# Designing a minibinder against a Caballeronia YggL family protein

The target was a YggL family protein from an unclassified Caballeronia, possibly just one domain of it. The site covered an exposed stretch of β-sheet, an adjacent acidic helix and a loop near the C-terminus.

Target sequence: MAKNYNRRQRKKLHLGEFQELVFRARAQLVQALDAEQIDILIDTFLEECVEANGMLVCGGINEDGLAFCVQSERLRGSATDSQREIMRQWLEGRPEFIDIEISALMDGWYGYPDD

Starting 94-residue minibinder: LRRSEAARELLRRIAEAGGGAPVELPEGYEETTIEVAGRTVRVFAKKGLDVDYKRLARRIARVLEFDPNFTPDKRNPNPYPVPGPLVFFQLVPQ

Predicted complex (target, then binder):
Amino acid sequence: MAKNYNRRQRKKLHLGEFQELVFRARAQLVQALDAEQIDILIDTFLEECVEANGMLVCGGINEDGLAFCVQSERLRGSATDSQREIMRQWLEGRPEFIDIEISALMDGWYGYPDD
Amino acid sequence: LRRSEAARELLRRIAEAGGGAPVELPEGYEETTIEVAGRTVRVFAKKGLDVDYKRLARRIARVLEFDPNFTPDKRNPNPYPVPGPLVFFQLVPQ
Repeated sequence: MAKNYNRRQRKKLHLGEFQELVFRARAQLVQALDAEQIDILIDTFLEECVEANGMLVCGGINEDGLAFCVQSERLRGSATDSQREIMRQWLEGRPEFIDIEISALMDGWYGYPDD
Repeated sequence: LRRSEAARELLRRIAEAGGGAPVELPEGYEETTIEVAGRTVRVFAKKGLDVDYKRLARRIARVLEFDPNFTPDKRNPNPYPVPGPLVFFQLVPQ
């Protein structure tokens, strides 16, 4: 049975209008990169794709590829489908990546249980 | 580079430590430990940055659900910006 929450409860629990939507991005590296190449790639990604387009990311890159949770830069804001498309296009435009996966928007606090 | 010299140096030290050894913090950084999905996570953040650790833990959980074996390599630990200046984290080996 669903609980009725007032506005204060919804804000505290991040429900309803206080939901924060995120998406996840994953890609494989075509081939291993040295530390300097990785450092440059990350800086370029953060500047051109993430920060320029109102996103923040949580994740990283390793010898296998990258994986990130992507959120809005706005406090309590939601990521958007436009940002999903921007990130997909940026990754597809780089020669370093293959097998690019961009998830649908999902709840950043509660996720969606994997059934 | 967009990251400051201190941020780049911190990342090198985090990579050398591999998650299990102490890290000498450059000026302006502090370390905190949080728990995410049963994993211990070291978080390195600039002093004075108001990090929402509950939100951060949920975002880290979203990554771990996505790739439960995800581990930053020694050369490139996770350089994650989370509200404001850069915040880095590293999984502690079990």

These binding verdicts rest on computed structures and their computed interfaces, with nothing measured.

In the starting model, the binder's second helix lay across the target's sheet and the loop carrying Trp109. Its third strand ran near target Cys58 and Gly59, while its N-terminal arginines reached the acidic helix. Each round was built on the running best and compared with it.

## The binder's strands and the nearby loop

Round 1 put proline in place of both Arg75 and Phe89, and predicted affinity fell sharply. Loop residue Arg75 had hydrogen-bonded to the backbone of target Leu33, and Phe89, in the fourth strand, had rested on target Cys58. The variant could not be placed reliably on the target. Proline may have distorted the strand or the loop, but the two effects could not be separated.

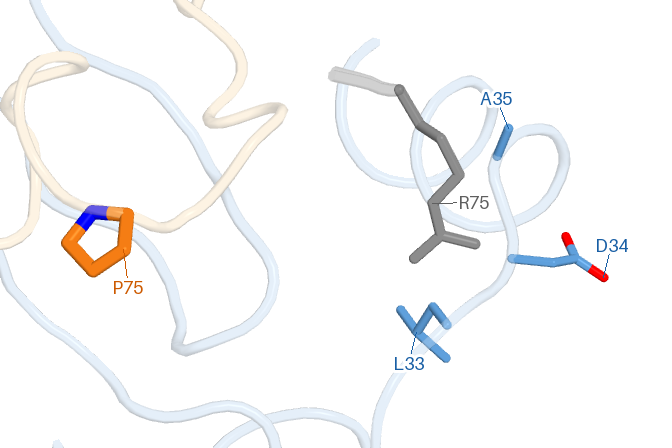
Proline in place of Arg75, overlaid on the earlier pose near target Leu33, Asp34 and Ala35, with the old side chain gray, the new one orange and target residues blue. The close-ups each come from a single predicted structure, whose polar contacts are dashed; the discussion ignores those that don't recur across predictions.

In round 2, glutamate in place of Tyr80 was predicted to impair binding severely. This third-strand tyrosine had lain against target Cys58, and without it no dependable binding pose emerged. A charged carboxylate was probably a poor cover for that largely nonpolar spot.

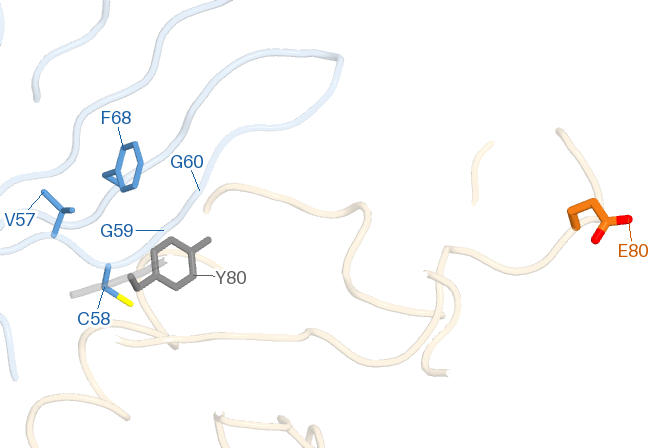
Glutamate in place of Tyr80, overlaid on the earlier pose near target Val57, Cys58 and Gly59.

Aspartate in place of Arg75 ranked far lower in round 3, again with an uncertain pose. Aspartate could not donate a side-chain hydrogen bond to the Leu33 backbone, and it may have been repelled by the acidic target helix nearby.

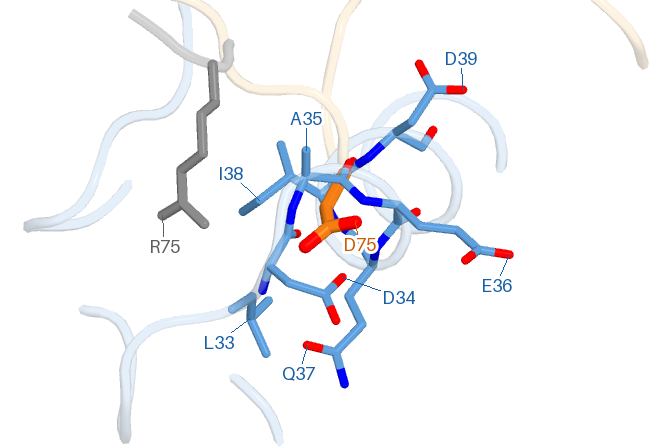
Aspartate in place of Arg75, overlaid on the earlier pose near target Leu33, Asp34, Glu36 and Asp39.

Round 4 used phenylalanine in place of Pro79, which was predicted to improve binding. The proline had only grazed target Gly59, and the new ring only grazed Gly59 and Gly60, while binder Thr71 lost a backbone hydrogen bond to target Asn62. These contacts did not explain the gain, though removing a proline may have made the third strand more regular. Phe79 was carried forward.

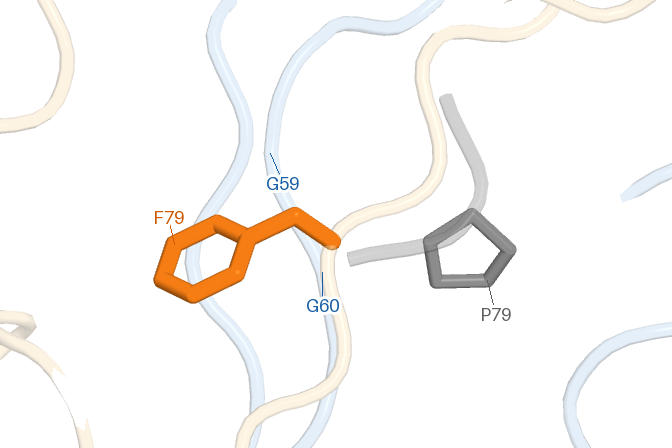
Phenylalanine in place of Pro79 beside target Gly59 and Gly60, with the old binder overlaid on the new pose.

## The second helix and the N-terminus

Round 5 combined histidine in place of Arg3 with arginine in place of Glu65, and was predicted to destabilize the complex greatly. Arg3 had formed salt bridges with target Asp39 and Asp43, and Glu65 with target Arg24. No trustworthy pose remained. Histidine is mostly neutral and Arg65 would have faced a like charge, so either substitution could have been responsible.

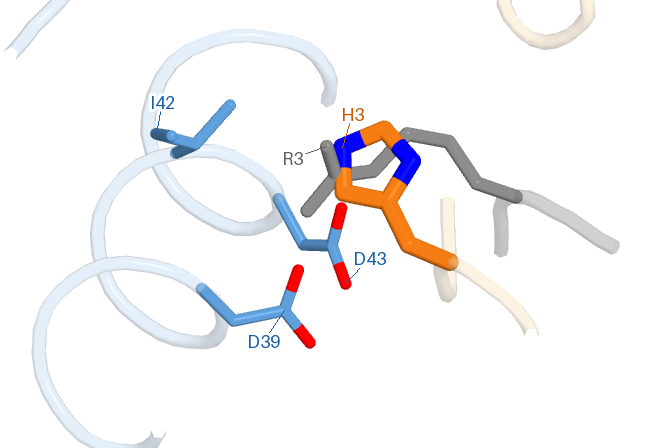
Histidine in place of Arg3, with target Asp39, Ile42 and Asp43.

With tyrosine in place of Arg55 in round 6, predicted affinity dropped steeply. This helix arginine had paired with target Glu20 and leaned on Trp109. Tyrosine offered a ring for the tryptophan but no charge for the glutamate, which may be why the model found no convincing placement.

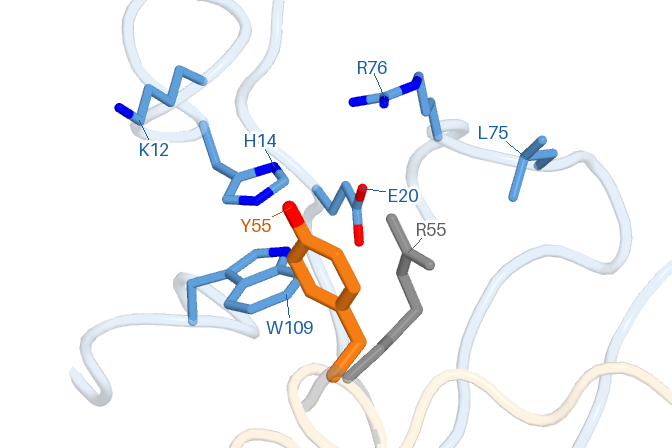
Tyrosine in place of Arg55, overlaid on the earlier pose near target His14, Glu20, Arg76 and Trp109.

Leucine in place of Phe66, in round 7, was predicted to diminish binding heavily. The ring had spread over target Arg24, Ala25, Arg26 and Glu101, with a backbone hydrogen bond to Arg26. The variant's pose was unresolved, suggesting that this patch needed a broad, flat side chain as well as a hydrophobic one.

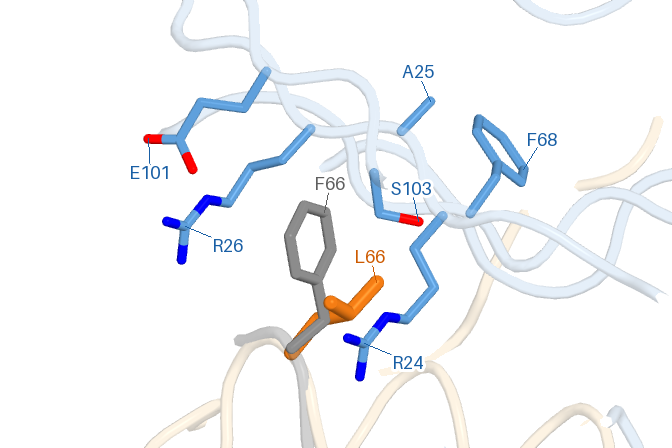
Leucine in place of Phe66, overlaid on the earlier pose near target Arg24, Ala25, Arg26 and Glu101.

Round 8 placed phenylalanine in place of Arg62, and predicted affinity rose. The arginine had touched target Arg24, Cys69, Gly108 and Gly111 and hydrogen-bonded to the backbone of Gly108 and Trp109. Phenylalanine gave up those loop hydrogen bonds, kept the backbone bond to Arg24, and settled against Met106 and both glycines. Nonpolar packing, and one less positive charge beside Arg24, plausibly outweighed the loss. Elsewhere, binder Arg75 gained a salt bridge to target Glu63, while binder Asp67 lost one to Arg26. Phe62 joined Phe79 in the running best.

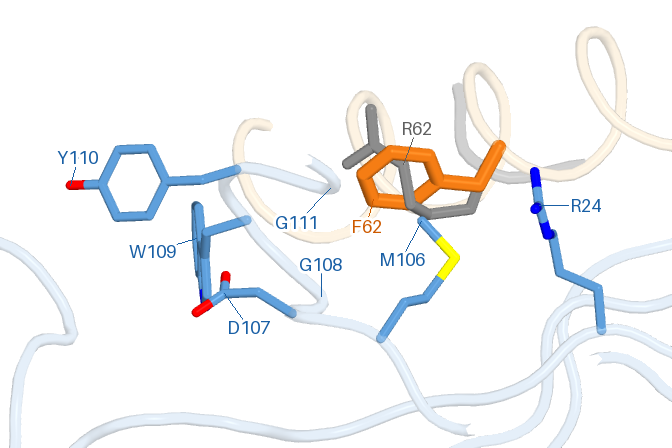
Phenylalanine in place of Arg62, with target Arg24, Met106, Gly108 and Gly111.

In round 9, glutamine in place of Arg55 together with valine in place of Arg59 ranked much lower. Both arginines had formed salt bridges with target Glu20. Arg59 had also packed against Val22, Cys58, Cys69 and Gly108, and hydrogen-bonded to Gln71 and the Gly108 backbone. Removing both partners of Glu20 likely contributed to the lack of a reliable pose.

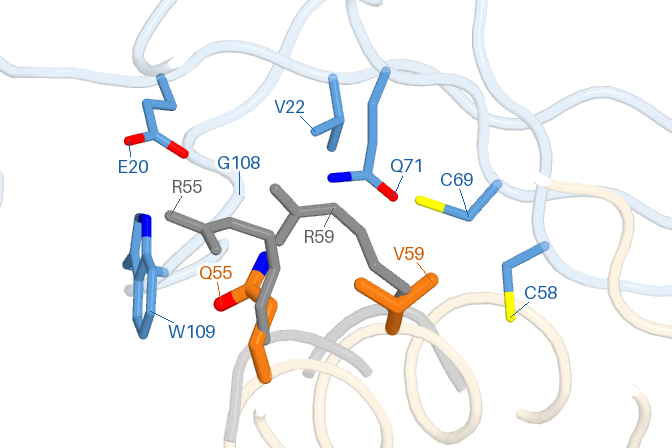
Glutamine in place of Arg55 and valine in place of Arg59, with target Glu20, Cys58, Gln71 and Trp109.

Aspartate in place of Arg55 was predicted to impair binding in round 10. It made no lasting contact with target Glu20, Trp109 or anything else. Binder Arg59 also lost its Glu20 salt bridge, and binder Lys54 left Trp109. Since this charge reversal cost less than tyrosine had in an earlier background, charge alone probably did not govern the position.

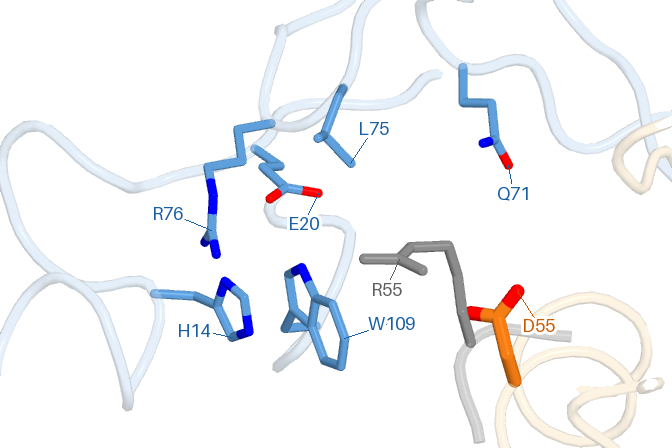
Aspartate in place of Arg55, with target Glu20, Arg76 and Trp109.

Round 11 isolated valine in place of Arg59, and predicted affinity fell a long way. Valine still touched target Cys58 and Cys69 but lost the salt bridge, the hydrogen bonds and the other packing. Binder Arg55 took over hydrogen bonds to Gln71 and Gly108, apparently without making up for the missing arginine.

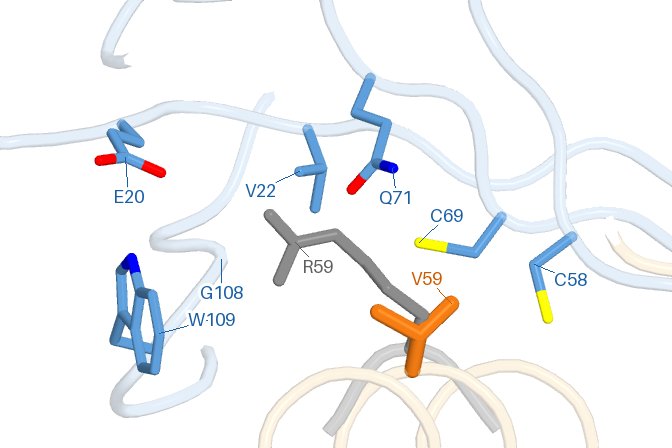
Valine in place of Arg59, with target Glu20, Cys58, Cys69 and Gln71.

Glutamine in place of Phe62 and tryptophan in place of Phe66 together ranked lower in round 12. Trp66 reproduced the phenylalanine's contacts. Gln62 gained a hydrogen bond to the backbone of target Asp107 but no longer covered Met106 or Gly111. That lost packing was a plausible cause, although neither substitution was tested alone.

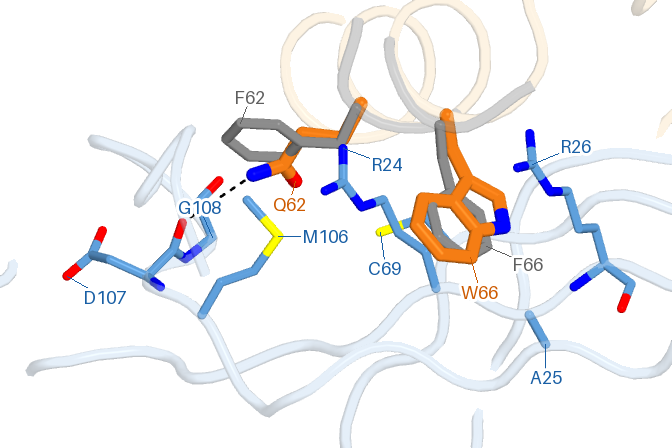
Glutamine in place of Phe62 and tryptophan in place of Phe66, with target Arg24, Arg26, Met106 and Asp107.

Round 13 paired tyrosine in place of Arg55 with valine in place of Ile60, and was predicted to destabilize the complex markedly. Tyr55 packed on target Trp109 and Gln71 and hydrogen-bonded to the latter, but the Glu20 salt bridge was gone. Val60, like the isoleucine, merely brushed target Cys58. Round 6 made the tyrosine the likelier cause.

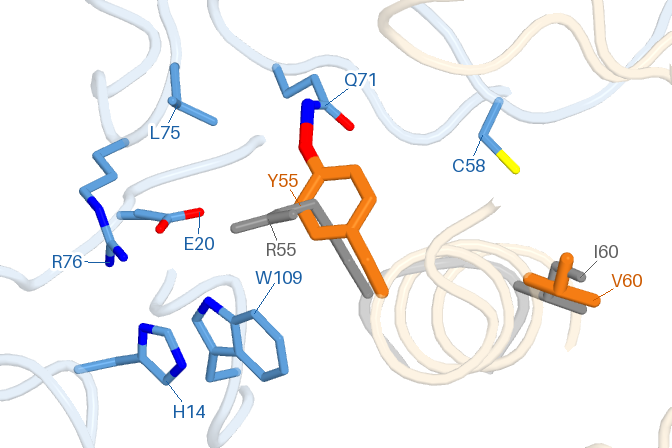
Tyrosine in place of Arg55 and valine in place of Ile60, with target Glu20, Cys58, Gln71 and Trp109.

In round 14, methionine in place of Arg59 was predicted to diminish binding, though less than valine. It lay against target Cys58, Cys69 and Gln71, without the arginine's salt bridge or hydrogen bonds. The series suggested that a long side chain did part of the job and the charged tip did the rest.

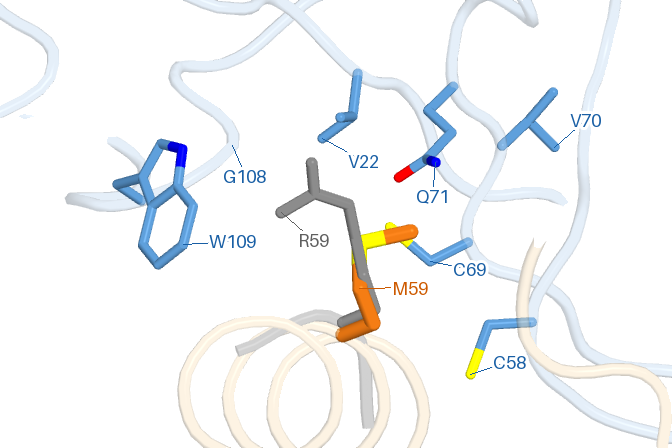
Methionine in place of Arg59, with target Cys58, Cys69 and Gln71.

## Around the sheet and Trp109

Tyrosine in place of Asn76 left predicted affinity essentially unchanged in round 15. This third-strand position had touched target Ile38, and the ring reached Ala35 as well. The extra contact may have been too peripheral to matter, and Asn76 was retained.

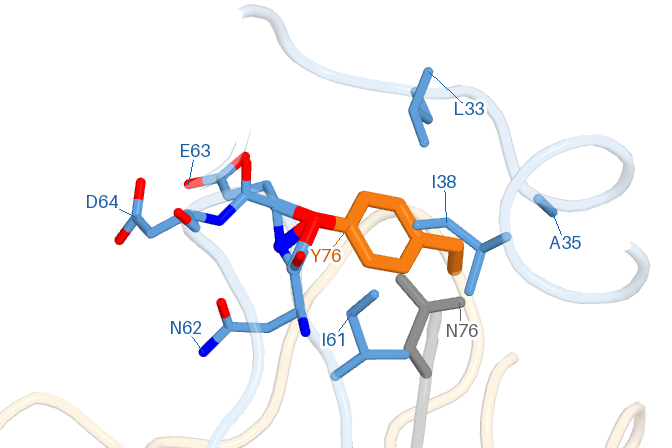
Tyrosine in place of Asn76, with target Ala35 and Ile38.

Round 16, with valine in place of Phe89, ranked lower. The ring had covered target Cys58 and Gly59, whereas valine made no consistent contact. Valine generally suits a strand, but here it seemed too short to reach the target.

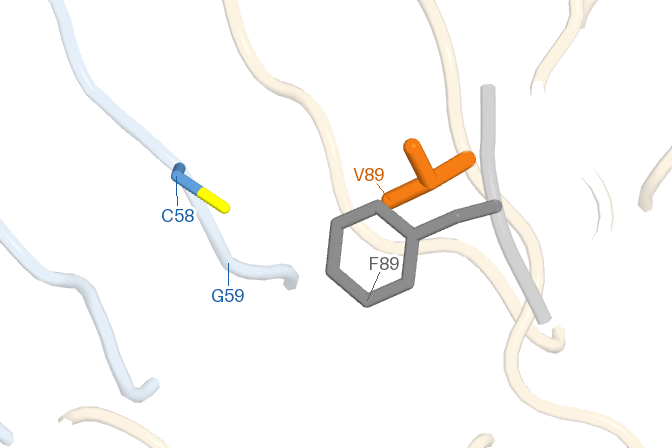
Valine in place of Phe89, with target Cys58 and Gly59.

Predicted affinity fell in round 17, with glutamine in place of Arg55 and tryptophan in place of Tyr80. Gln55 stayed on target Trp109 but reduced the Glu20 salt bridge to a hydrogen bond. Trp80 lost the packing on Cys58 and only skimmed Gly59 and Gly60. Either change could have mattered.

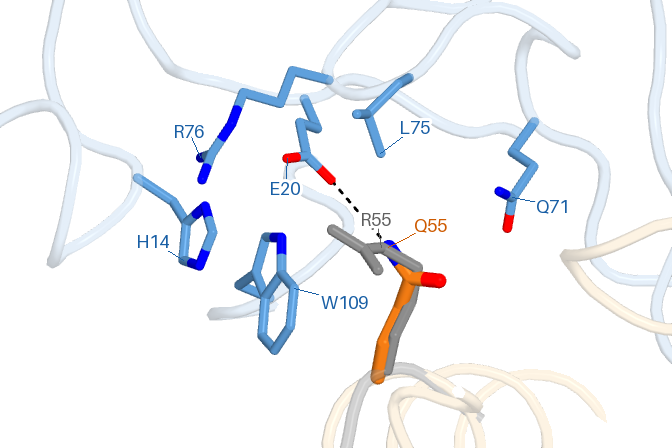
Glutamine in place of Arg55, with target Glu20, Gln71 and Trp109.

Isoleucine in place of Asp52, in round 18, was predicted to impair binding strongly. This loop aspartate had hardly touched target Trp109, and isoleucine made no stable contact. The distant salt bridge between binder Arg75 and target Glu63 also vanished, but the contacts did not account for so large a drop. Asp52 may have helped position the start of the second helix.

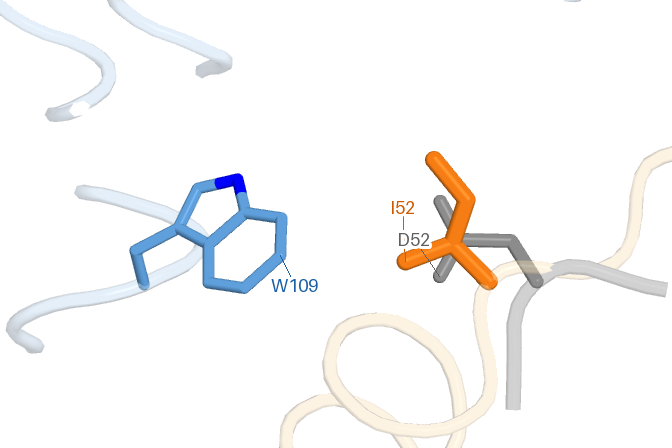
Isoleucine in place of Asp52, with target Trp109.

Round 19 introduced tyrosine in place of Pro77 and valine in place of Pro81, and was predicted to boost binding greatly. Pro77 had made no persistent contact, whereas Tyr77 packed on target Ile38 and formed a backbone-to-backbone hydrogen bond with Ile61. Pro81 had touched target Val57, whereas Val81 packed on both Leu56 and Val57 and hydrogen-bonded to the Val57 backbone. Proline lacks a backbone NH, so the pair probably let the third strand join the edge of the target's sheet. Neither substitution could be credited alone, and both were kept.

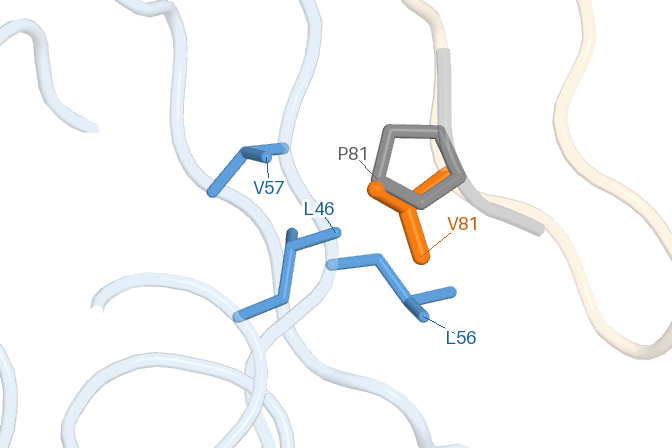
Valine in place of Pro81, with target Leu46, Leu56 and Val57.

## The resulting complex

The overall best was the round 19 design, carrying Phe62, Tyr77, Phe79 and Val81. It ranked far higher than the start and had a confidently modelled interface. In it, Phe79 packed against target Ile42, Leu46 and Phe68 and formed a backbone hydrogen bond with Gly59.

Final sequence: LRRSEAARELLRRIAEAGGGAPVELPEGYEETTIEVAGRTVRVFAKKGLDVDYKRLARRIAFVLEFDPNFTPDKRNYNFYVVPGPLVFFQLVPQ

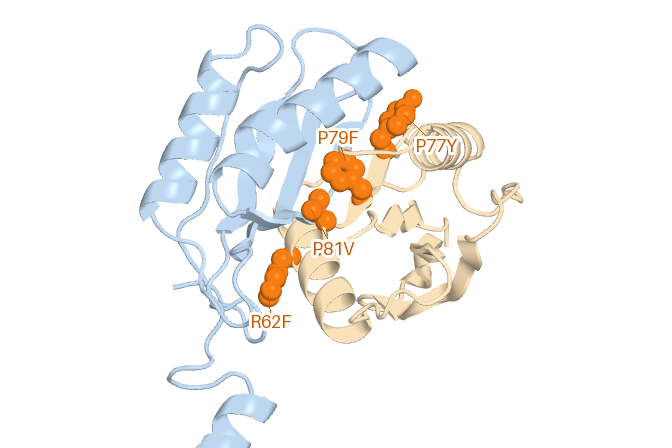
The whole final complex, with the target pale blue, the binder pale orange and side chains that differ from the start as orange spheres.

## What this target wants from a binder

The predictions favored a strand paired with the target's backbone from Val57 to Ile61, with no proline at binder positions 77, 79 or 81. Aromatic residues at 77 and 79 and valine at 81 covered the neighbouring hydrophobic surface, while Tyr80 and Phe89 covered target Cys58.

On the second helix, the predictions favored arginine at both 55 and 59 to engage target Glu20 and the Gly108–Trp109 loop. They also favored phenylalanine at 62 against Met106, and at 66 across Arg24 to Arg26. Binder Arg3 and Glu65 supplied complementary charges, though they were only tested together.

The changes to avoid, by these predictions, were neutral or acidic residues at 55, uncharged ones at 59, smaller aliphatic side chains at 66 or 89, and acids at 75 or 80. Asp52 was also best left in place, despite making almost no contact with the target.